# Changing a minibinder against the flagellar rod protein FlgC

The target is the bacterial flagellar basal-body rod protein FlgC.

Target sequence: MSYFDILKIASTGLSAQRIRINVISSNLANANTTRTEDGTPYQKREVIFRTILDGELRGGVRVEKVVRDEKPPILKYEPGHPDANEEGYVAYPNINPIEEMVNMLEASRSYEANVTVLNTAKQLALKALEIGRA

Starting minibinder sequence: NEFAEHRVKSLEAALDKIMAGLSDKEKKKELEEQKKAFKEAGKEDDEEEFAEKIIKAMEKVLEILKQ

Predicted starting complex, target first:
Amino acid sequence: MSYFDILKIASTGLSAQRIRINVISSNLANANTTRTEDGTPYQKREVIFRTILDGELRGGVRVEKVVRDEKPPILKYEPGHPDANEEGYVAYPNINPIEEMVNMLEASRSYEANVTVLNTAKQLALKALEIGRA
Amino acid sequence: NEFAEHRVKSLEAALDKIMAGLSDKEKKKELEEQKKAFKEAGKEDDEEEFAEKIIKAMEKVLEILKQ
């Protein structure tokens, strides 16, 4: 395994966690969005990861897909709300902001770890070139 | 940068929602300090400095909520 292989693998992790962070950020920004363009509340998105099992990038990770959470909206009695139904209830996204912040923290730590691996691999590659011809 | 701005705005929105559900004035005051910490982290040009500050602020928020 070369230093360039380590760089490529770390880059897959960086890309995957960046997507996850963006998805969590969108969930948090839309935690109170009771009405999207189709007239329904925002649905939480989740990222499905896949480990790369074969080839040059074996041991890396990629985003397989982004799916919508099937949990039903949370109903709150707010009859004055413009999105209230005939019974006075508003449907809110089923998003717990504390849980999403925990997910953001985990994704941020993983992102930083991949940056550290990438920087360390760059430093080792530069030192190897300084010591030898290959 | 747009990635950092999106993260900060999202975390601020999350804190606003969390604080709206709290009656504890002392916790709200502590969480307002962490909202300011998110904004200050967003001013960092160095990505590693930004990441360290944002992670530290998120950890503190979760610690306050456990009290």

All structures and binding outcomes described here are computed, and none is an experimental measurement.

## Round 1: K17->I

The change K17->I, in the binder's first helix, is predicted to strengthen binding. The lysine lies against target loop residues A31 and N32. Isoleucine keeps that packing and also reaches the target's P97, so the gain plausibly comes from fitting a branched hydrocarbon against the nonpolar proline ring. This variant becomes the running best.

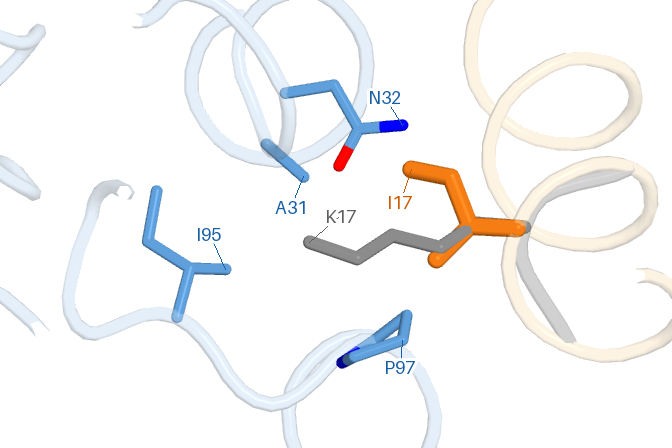
K17->I beside target A31, N32, I95 and P97, with the old side chain gray, the new one orange and target residues blue. Here and below, any dashes link polar atoms that lie close in one sampled model; the text follows the consensus of the predictions, so the two can differ.

## Round 2: L62->F

With L62->F in its third helix, the binder underperforms the running best in silico. Leucine rests on target V102, whereas phenylalanine spreads over M101, V102 and L105. Meanwhile, binder L15 and M58 lose their hold on target M101. The rigid ring may disturb neighboring packing more than its added surface is worth, and L62 stays.

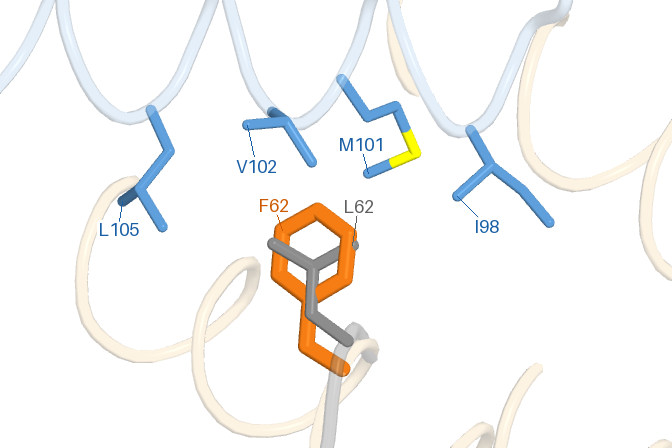
L62->F with target I98, M101, V102 and L105.

## Round 3: A14->E and L62->M

Together, A14->E and L62->M are strongly disfavored by the calculation. In the running best, binder A14 sits against target L28 and binder L62 against target V102. The variant has no reliable placement on the target, so its contacts cannot be read. A carboxylate facing leucine is the more suspect chemistry, but this pair cannot separate the changes. Both are dropped.

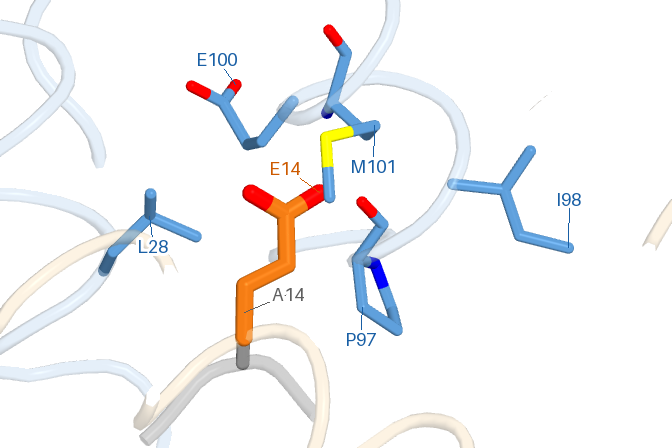
A14->E with target L28, P97, I98, E100 and M101.

## Round 4: L15->I and I17->Q

Combining L15->I with I17->Q leaves predicted binding about level. In the binder's first helix, I15 only grazes target M101, which leucine packs against, although binder F38 now reaches that methionine. Q17 gives up packing on target A31 and N32, keeps P97 and forms a hydrogen bond to the backbone of L28. These gains and losses may offset each other. The running best is unchanged.

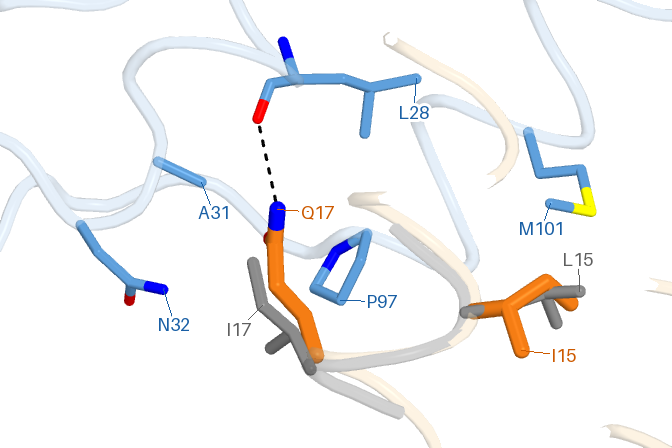
L15->I and I17->Q with target L28, A31, N32, P97 and M101.

## Round 5: F3->Y and S10->N

The pair F3->Y and S10->N is predicted to weaken binding sharply. Near the start of the binder's first helix, F3 nestles among target R18, I21, N22 and Y111; tyrosine retains only R18. Binder N10 still touches target S25 but lacks the serine's hydrogen bond to its backbone. Both new side chains are larger and may fit poorly, though their shares of the loss are unknown. Neither is kept.

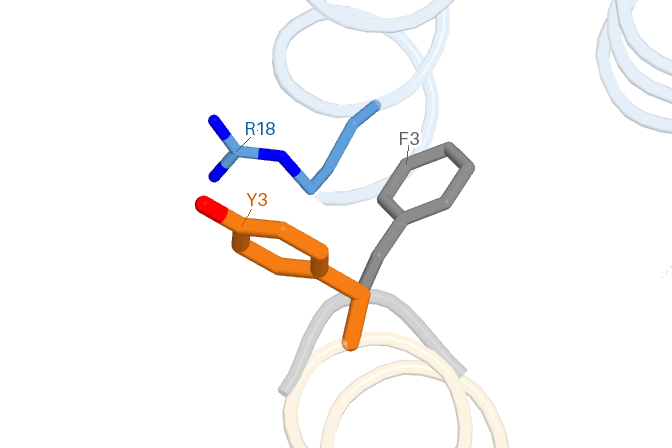
F3->Y with target R18, showing the old binder laid onto the new pose.

## Round 6: M58->L

The calculation is essentially indifferent to M58->L. From the binder's third helix, both side chains cover target M101, M104 and L105. Binder V61 loses contact with target M101 while binder I18 gains it. This greasy patch seems to accept either aliphatic residue, and with no clear gain the running best retains M58.

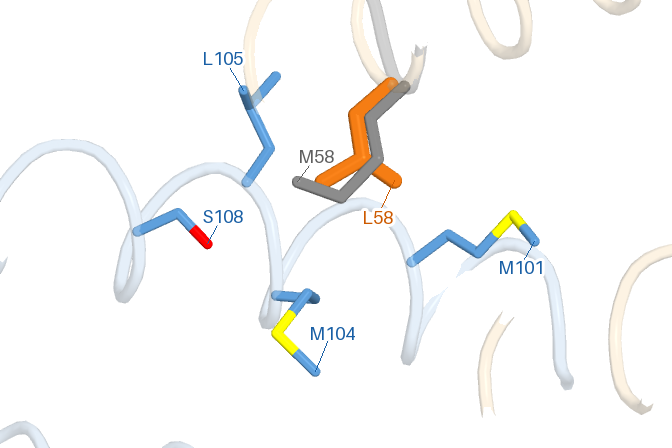
M58->L with target M101, M104, L105 and S108.

## Round 7: A14->E

On its own, A14->E underperforms badly in silico, and again no dependable complex emerges. The binder's alanine offers just a methyl group to target L28. Glutamate would probably crowd that spot and bury a charge against hydrocarbon. This change is sufficient to explain a loss like that of round 3, which leaves the effect of L62->M unknown. A14 stays.

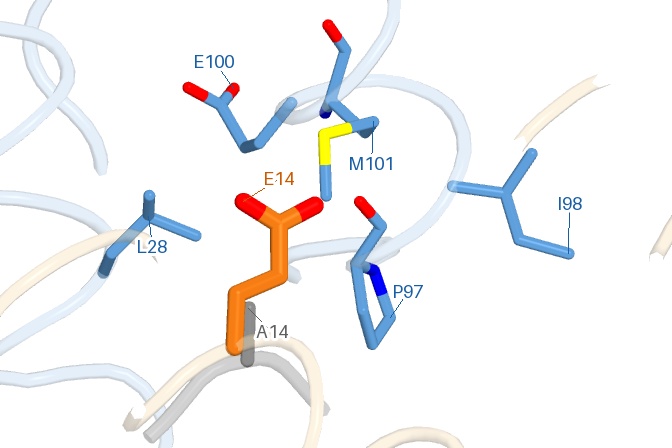
A14->E among target L28, P97, I98, E100 and M101.

## Round 8: S10->G and E48->K

A variant carrying S10->G and E48->K outperforms the running best in silico. Glycine gives up the serine's hydrogen bond to the backbone of target S25 and only brushes S25, L28 and A29. Binder H6, one turn away, gains hydrogen bonds to target N22 and S26. In the third helix, binder E48 merely skims target N119, and K48 has no persistent partner.

Removing the serine side chain may let the first helix settle against the target, but the charge reversal could also contribute. Both changes pass into the new running best.

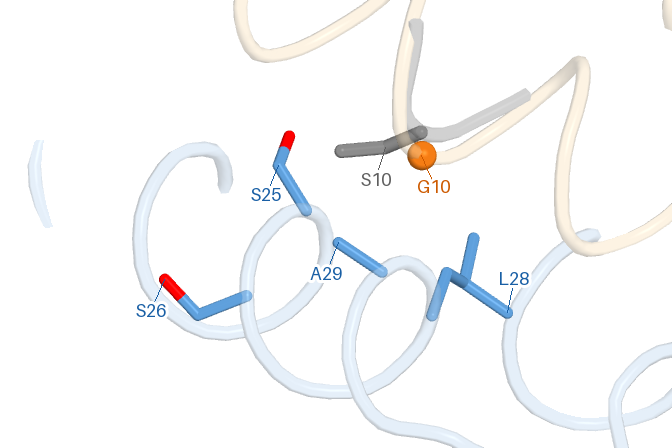
S10->G with target S25, S26, L28 and A29.

## Round 9: I17->V and A51->K

Predicted binding weakens greatly with I17->V and A51->K. The shorter V17 holds target N32 and P97 but loses A31. In the binder's third helix, A51 packs against target E112, and lysine adds a salt bridge to it. However, the hydrogen bonds from binder R7 to target S108 and from binder E47 to target Y111 disappear. The salt bridge apparently cannot make up for the combined disruption, and both changes are discarded.

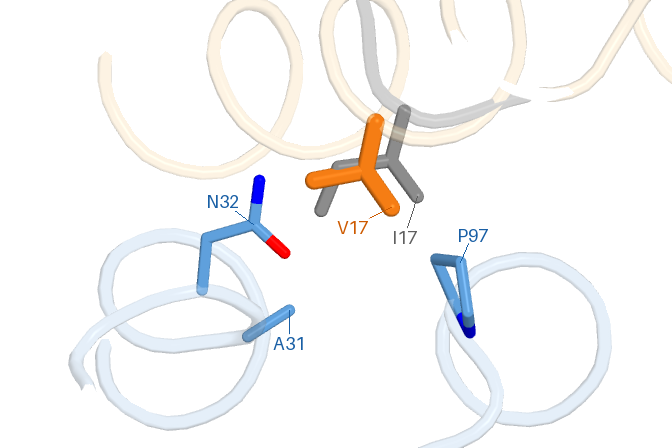
I17->V with target A31, N32 and P97.

## Round 10: L11->F and I18->Y

The calculation heavily disfavors L11->F with I18->Y, both in the binder's first helix. F11 keeps the leucine's contacts with target M101 and M104 and adds L28. Y18, however, has no lasting contact, where isoleucine packs on target P97 and I98. Binder I17 also loses target P97, and binder M58 and V61 lose target M101. One or both rings may be too bulky for this closely packed region, so the running best stands.

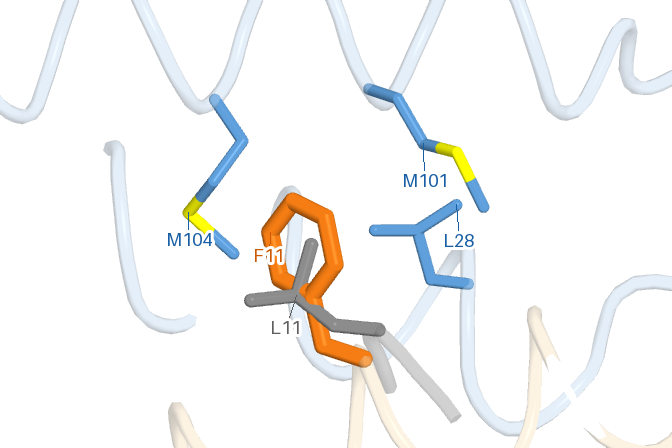
L11->F with target L28, M101 and M104.

## Round 11: H6->Q and E47->N

Making H6->Q and E47->N together is predicted to weaken binding severely. In the running best, binder H6 forms hydrogen bonds to target N22 and S26, and binder E47 forms one to target Y111. The variant cannot be placed with confidence. Both amides could in principle make hydrogen bonds, and the contacts do not reveal why the loss is so large. The pair is set aside.

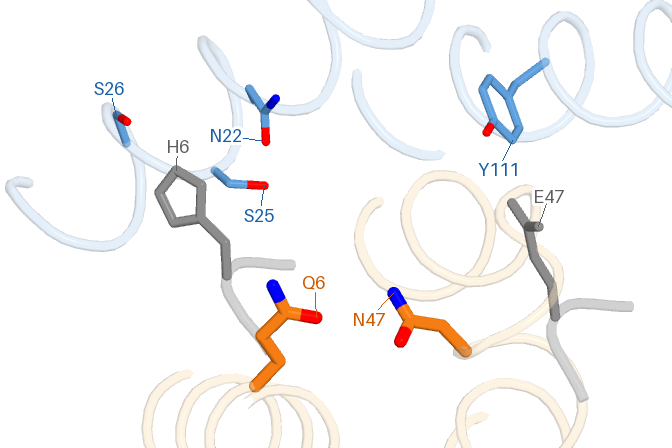
H6->Q and E47->N with target N22, S25, S26 and Y111, showing the variant laid onto the earlier design's pose.

## Round 12: H6->R

H6->R performs about as well as the running best in silico. Arginine makes only glancing contact with target N22 and S25 and lacks the histidine's hydrogen bonds. Binder R7 takes over from L11 in touching target M104. The histidine's bonds therefore look dispensable, which cautions against crediting them with the gain in round 8. H6 is retained.

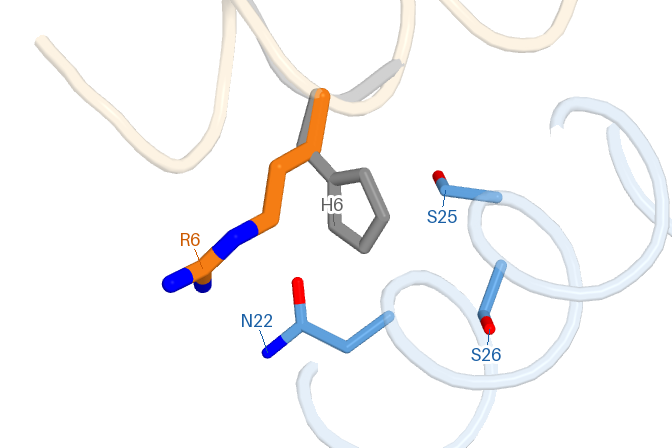
H6->R with target N22, S25 and S26.

## Round 13: L15->I and L62->K

The combination of L15->I and L62->K is disfavored by the calculation. Binder I15 still packs against target M101, but K62 abandons target V102 and scarcely reaches L105. Because L15->I also appears in the level result of round 4, suspicion falls on the lysine, whose charged tip suits a nonpolar surface poorly. That remains an inference, and neither change is carried forward.

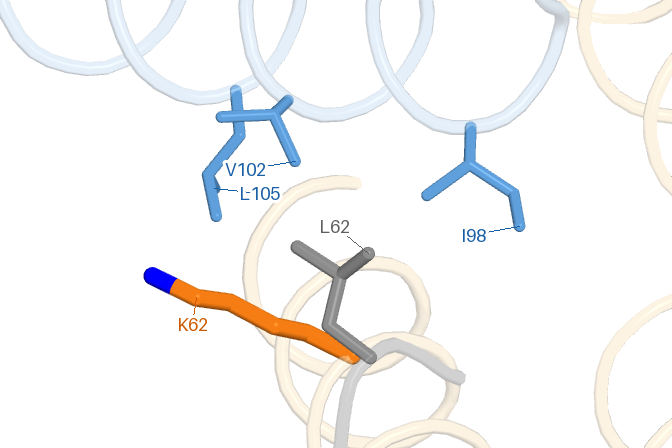
L62->K with target I98, V102 and L105.

## Round 14: E47->P

Predicted binding hardly moves with E47->P. The binder loses its hydrogen bond to target Y111, and proline makes no stable contact in its place. Position 47 lies near the start of the third helix, where proline is often tolerated. The lost bond seems to contribute little, so its absence alone is unlikely to explain round 11. The running best keeps E47.

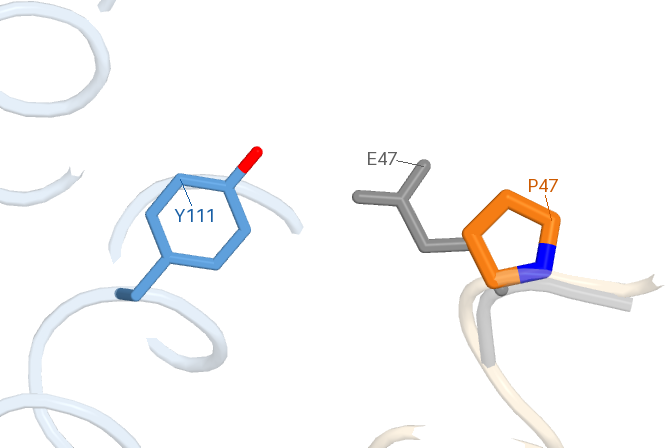
E47->P with target Y111.

## Round 15: R7->H and I55->A

With R7->H and I55->A, the binder underperforms by a wide margin in silico. H7 preserves the arginine's packing on target I21 and its hydrogen bond to S108, and also touches M104. In the third helix, binder I55 covers target L105, S108 and R109, whereas alanine only just reaches L105 and E112. Lost packing at position 55 is the likelier cause, although neither change is tested alone. Both are rejected.

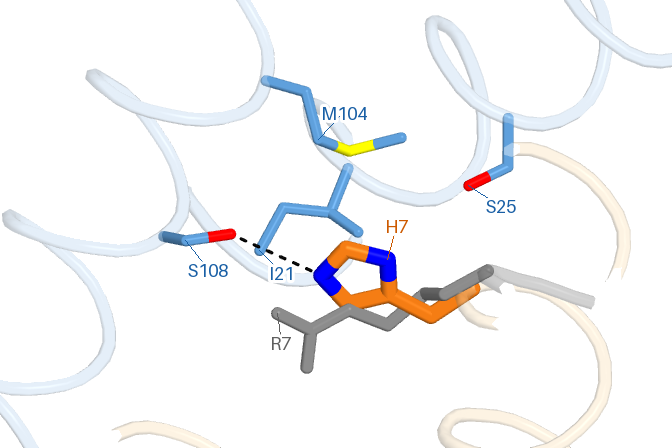
R7->H with target I21, S25, M104 and S108.

## Round 16: H6->N

The calculation neither favors nor disfavors H6->N. Asparagine has only a light touch on target S25, without the histidine's hydrogen bonds to N22 and S26, and binder L11 slips off target M104. As with arginine, shedding these contacts costs little, suggesting that binder position 6 tolerates polar residues of quite different sizes. The running best stays as it is.

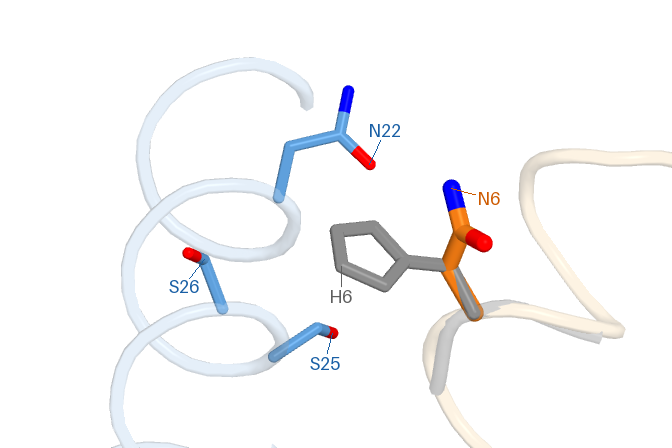
H6->N with target N22, S25 and S26.

## Round 17: F3->Y and E59->Q

Pairing F3->Y with E59->Q is predicted to weaken binding. Binder Y3 touches target R18 and N22 but, as in round 5, misses I21 and Y111. In the third helix, neutral Q59 loses the glutamate's salt bridge to target R109 and most of its contact with L105. The binder's R7 also loses its hydrogen bond to target S108. Either change could be responsible, and neither is adopted.

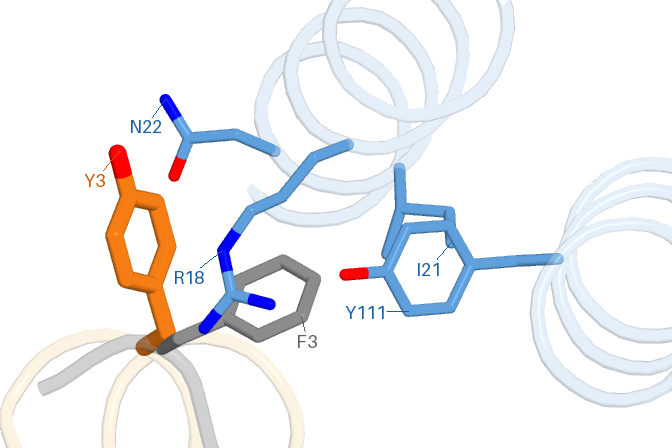
F3->Y with target R18, I21, N22 and Y111.

## Round 18: L65->K

The single change L65->K is strongly disfavored by the calculation, which finds no trustworthy binding arrangement. Binder L65, near the end of the third helix, packs against target I98. Replacing it with a flexible, charged side chain probably removes a hydrophobic anchor, despite its closeness to the chain's end. L65 stays.

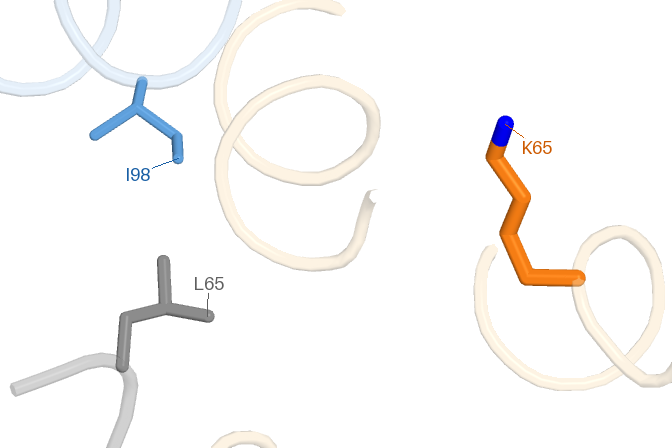
L65->K with target I98, showing the variant laid onto the earlier design's pose.

## The resulting design

The best design overall is the one from round 8, carrying K17->I, S10->G and E48->K. It far outperforms the starting binder in silico, and its interface is predicted with confidence.

Final sequence: NEFAEHRVKGLEAALDIIMAGLSDKEKKKELEEQKKAFKEAGKEDDEKEFAEKIIKAMEKVLEILKQ

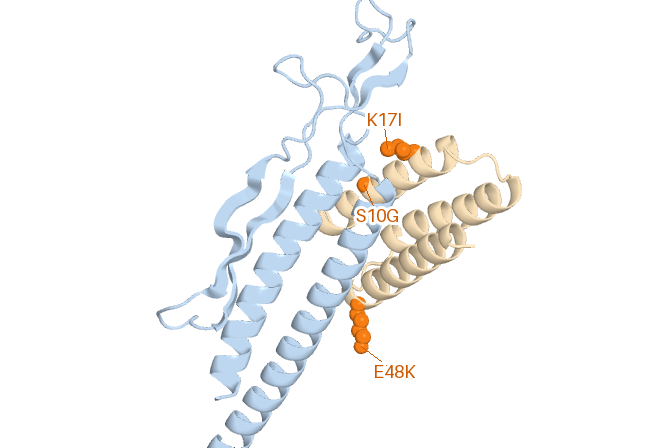
The whole final complex, with the target pale blue, the binder pale orange and the side chains that differ from the start as orange spheres.

## What FlgC wants from a binder

The predictions favor aliphatic side chains over the target's hydrophobic surface. Binder L11, L15, M58 and V61 gather around target M101, while I18, L62 and L65 cover target P97, I98 and V102, and I55 lies across target L105, S108 and R109. Leucine serves about as well as methionine at binder position 58. Isoleucine is preferred to lysine at 17, where it reaches target P97.

Small residues are favored where the first helix passes target S25 and L28: alanine at binder position 14, and glycine at 10, whose benefit is seen only together with K48. The models also support keeping binder F3 against target I21 and Y111, R7 near target S108 and E59 opposite target R109, though all this evidence comes from paired changes. The hydrogen bonds of binder H6 and E47 appear individually expendable, but replacing both with Q6 and N47 is strongly disfavored.

The clearest things to avoid are glutamate at binder position 14, lysine at 65 and phenylalanine at 62. Paired changes also argue against tyrosine at 3, lysine at 62, alanine at 55 and aromatic rings at 11 and 18 together. Across these predictions, preserving close nonpolar packing matters more than adding a salt bridge or a larger side chain.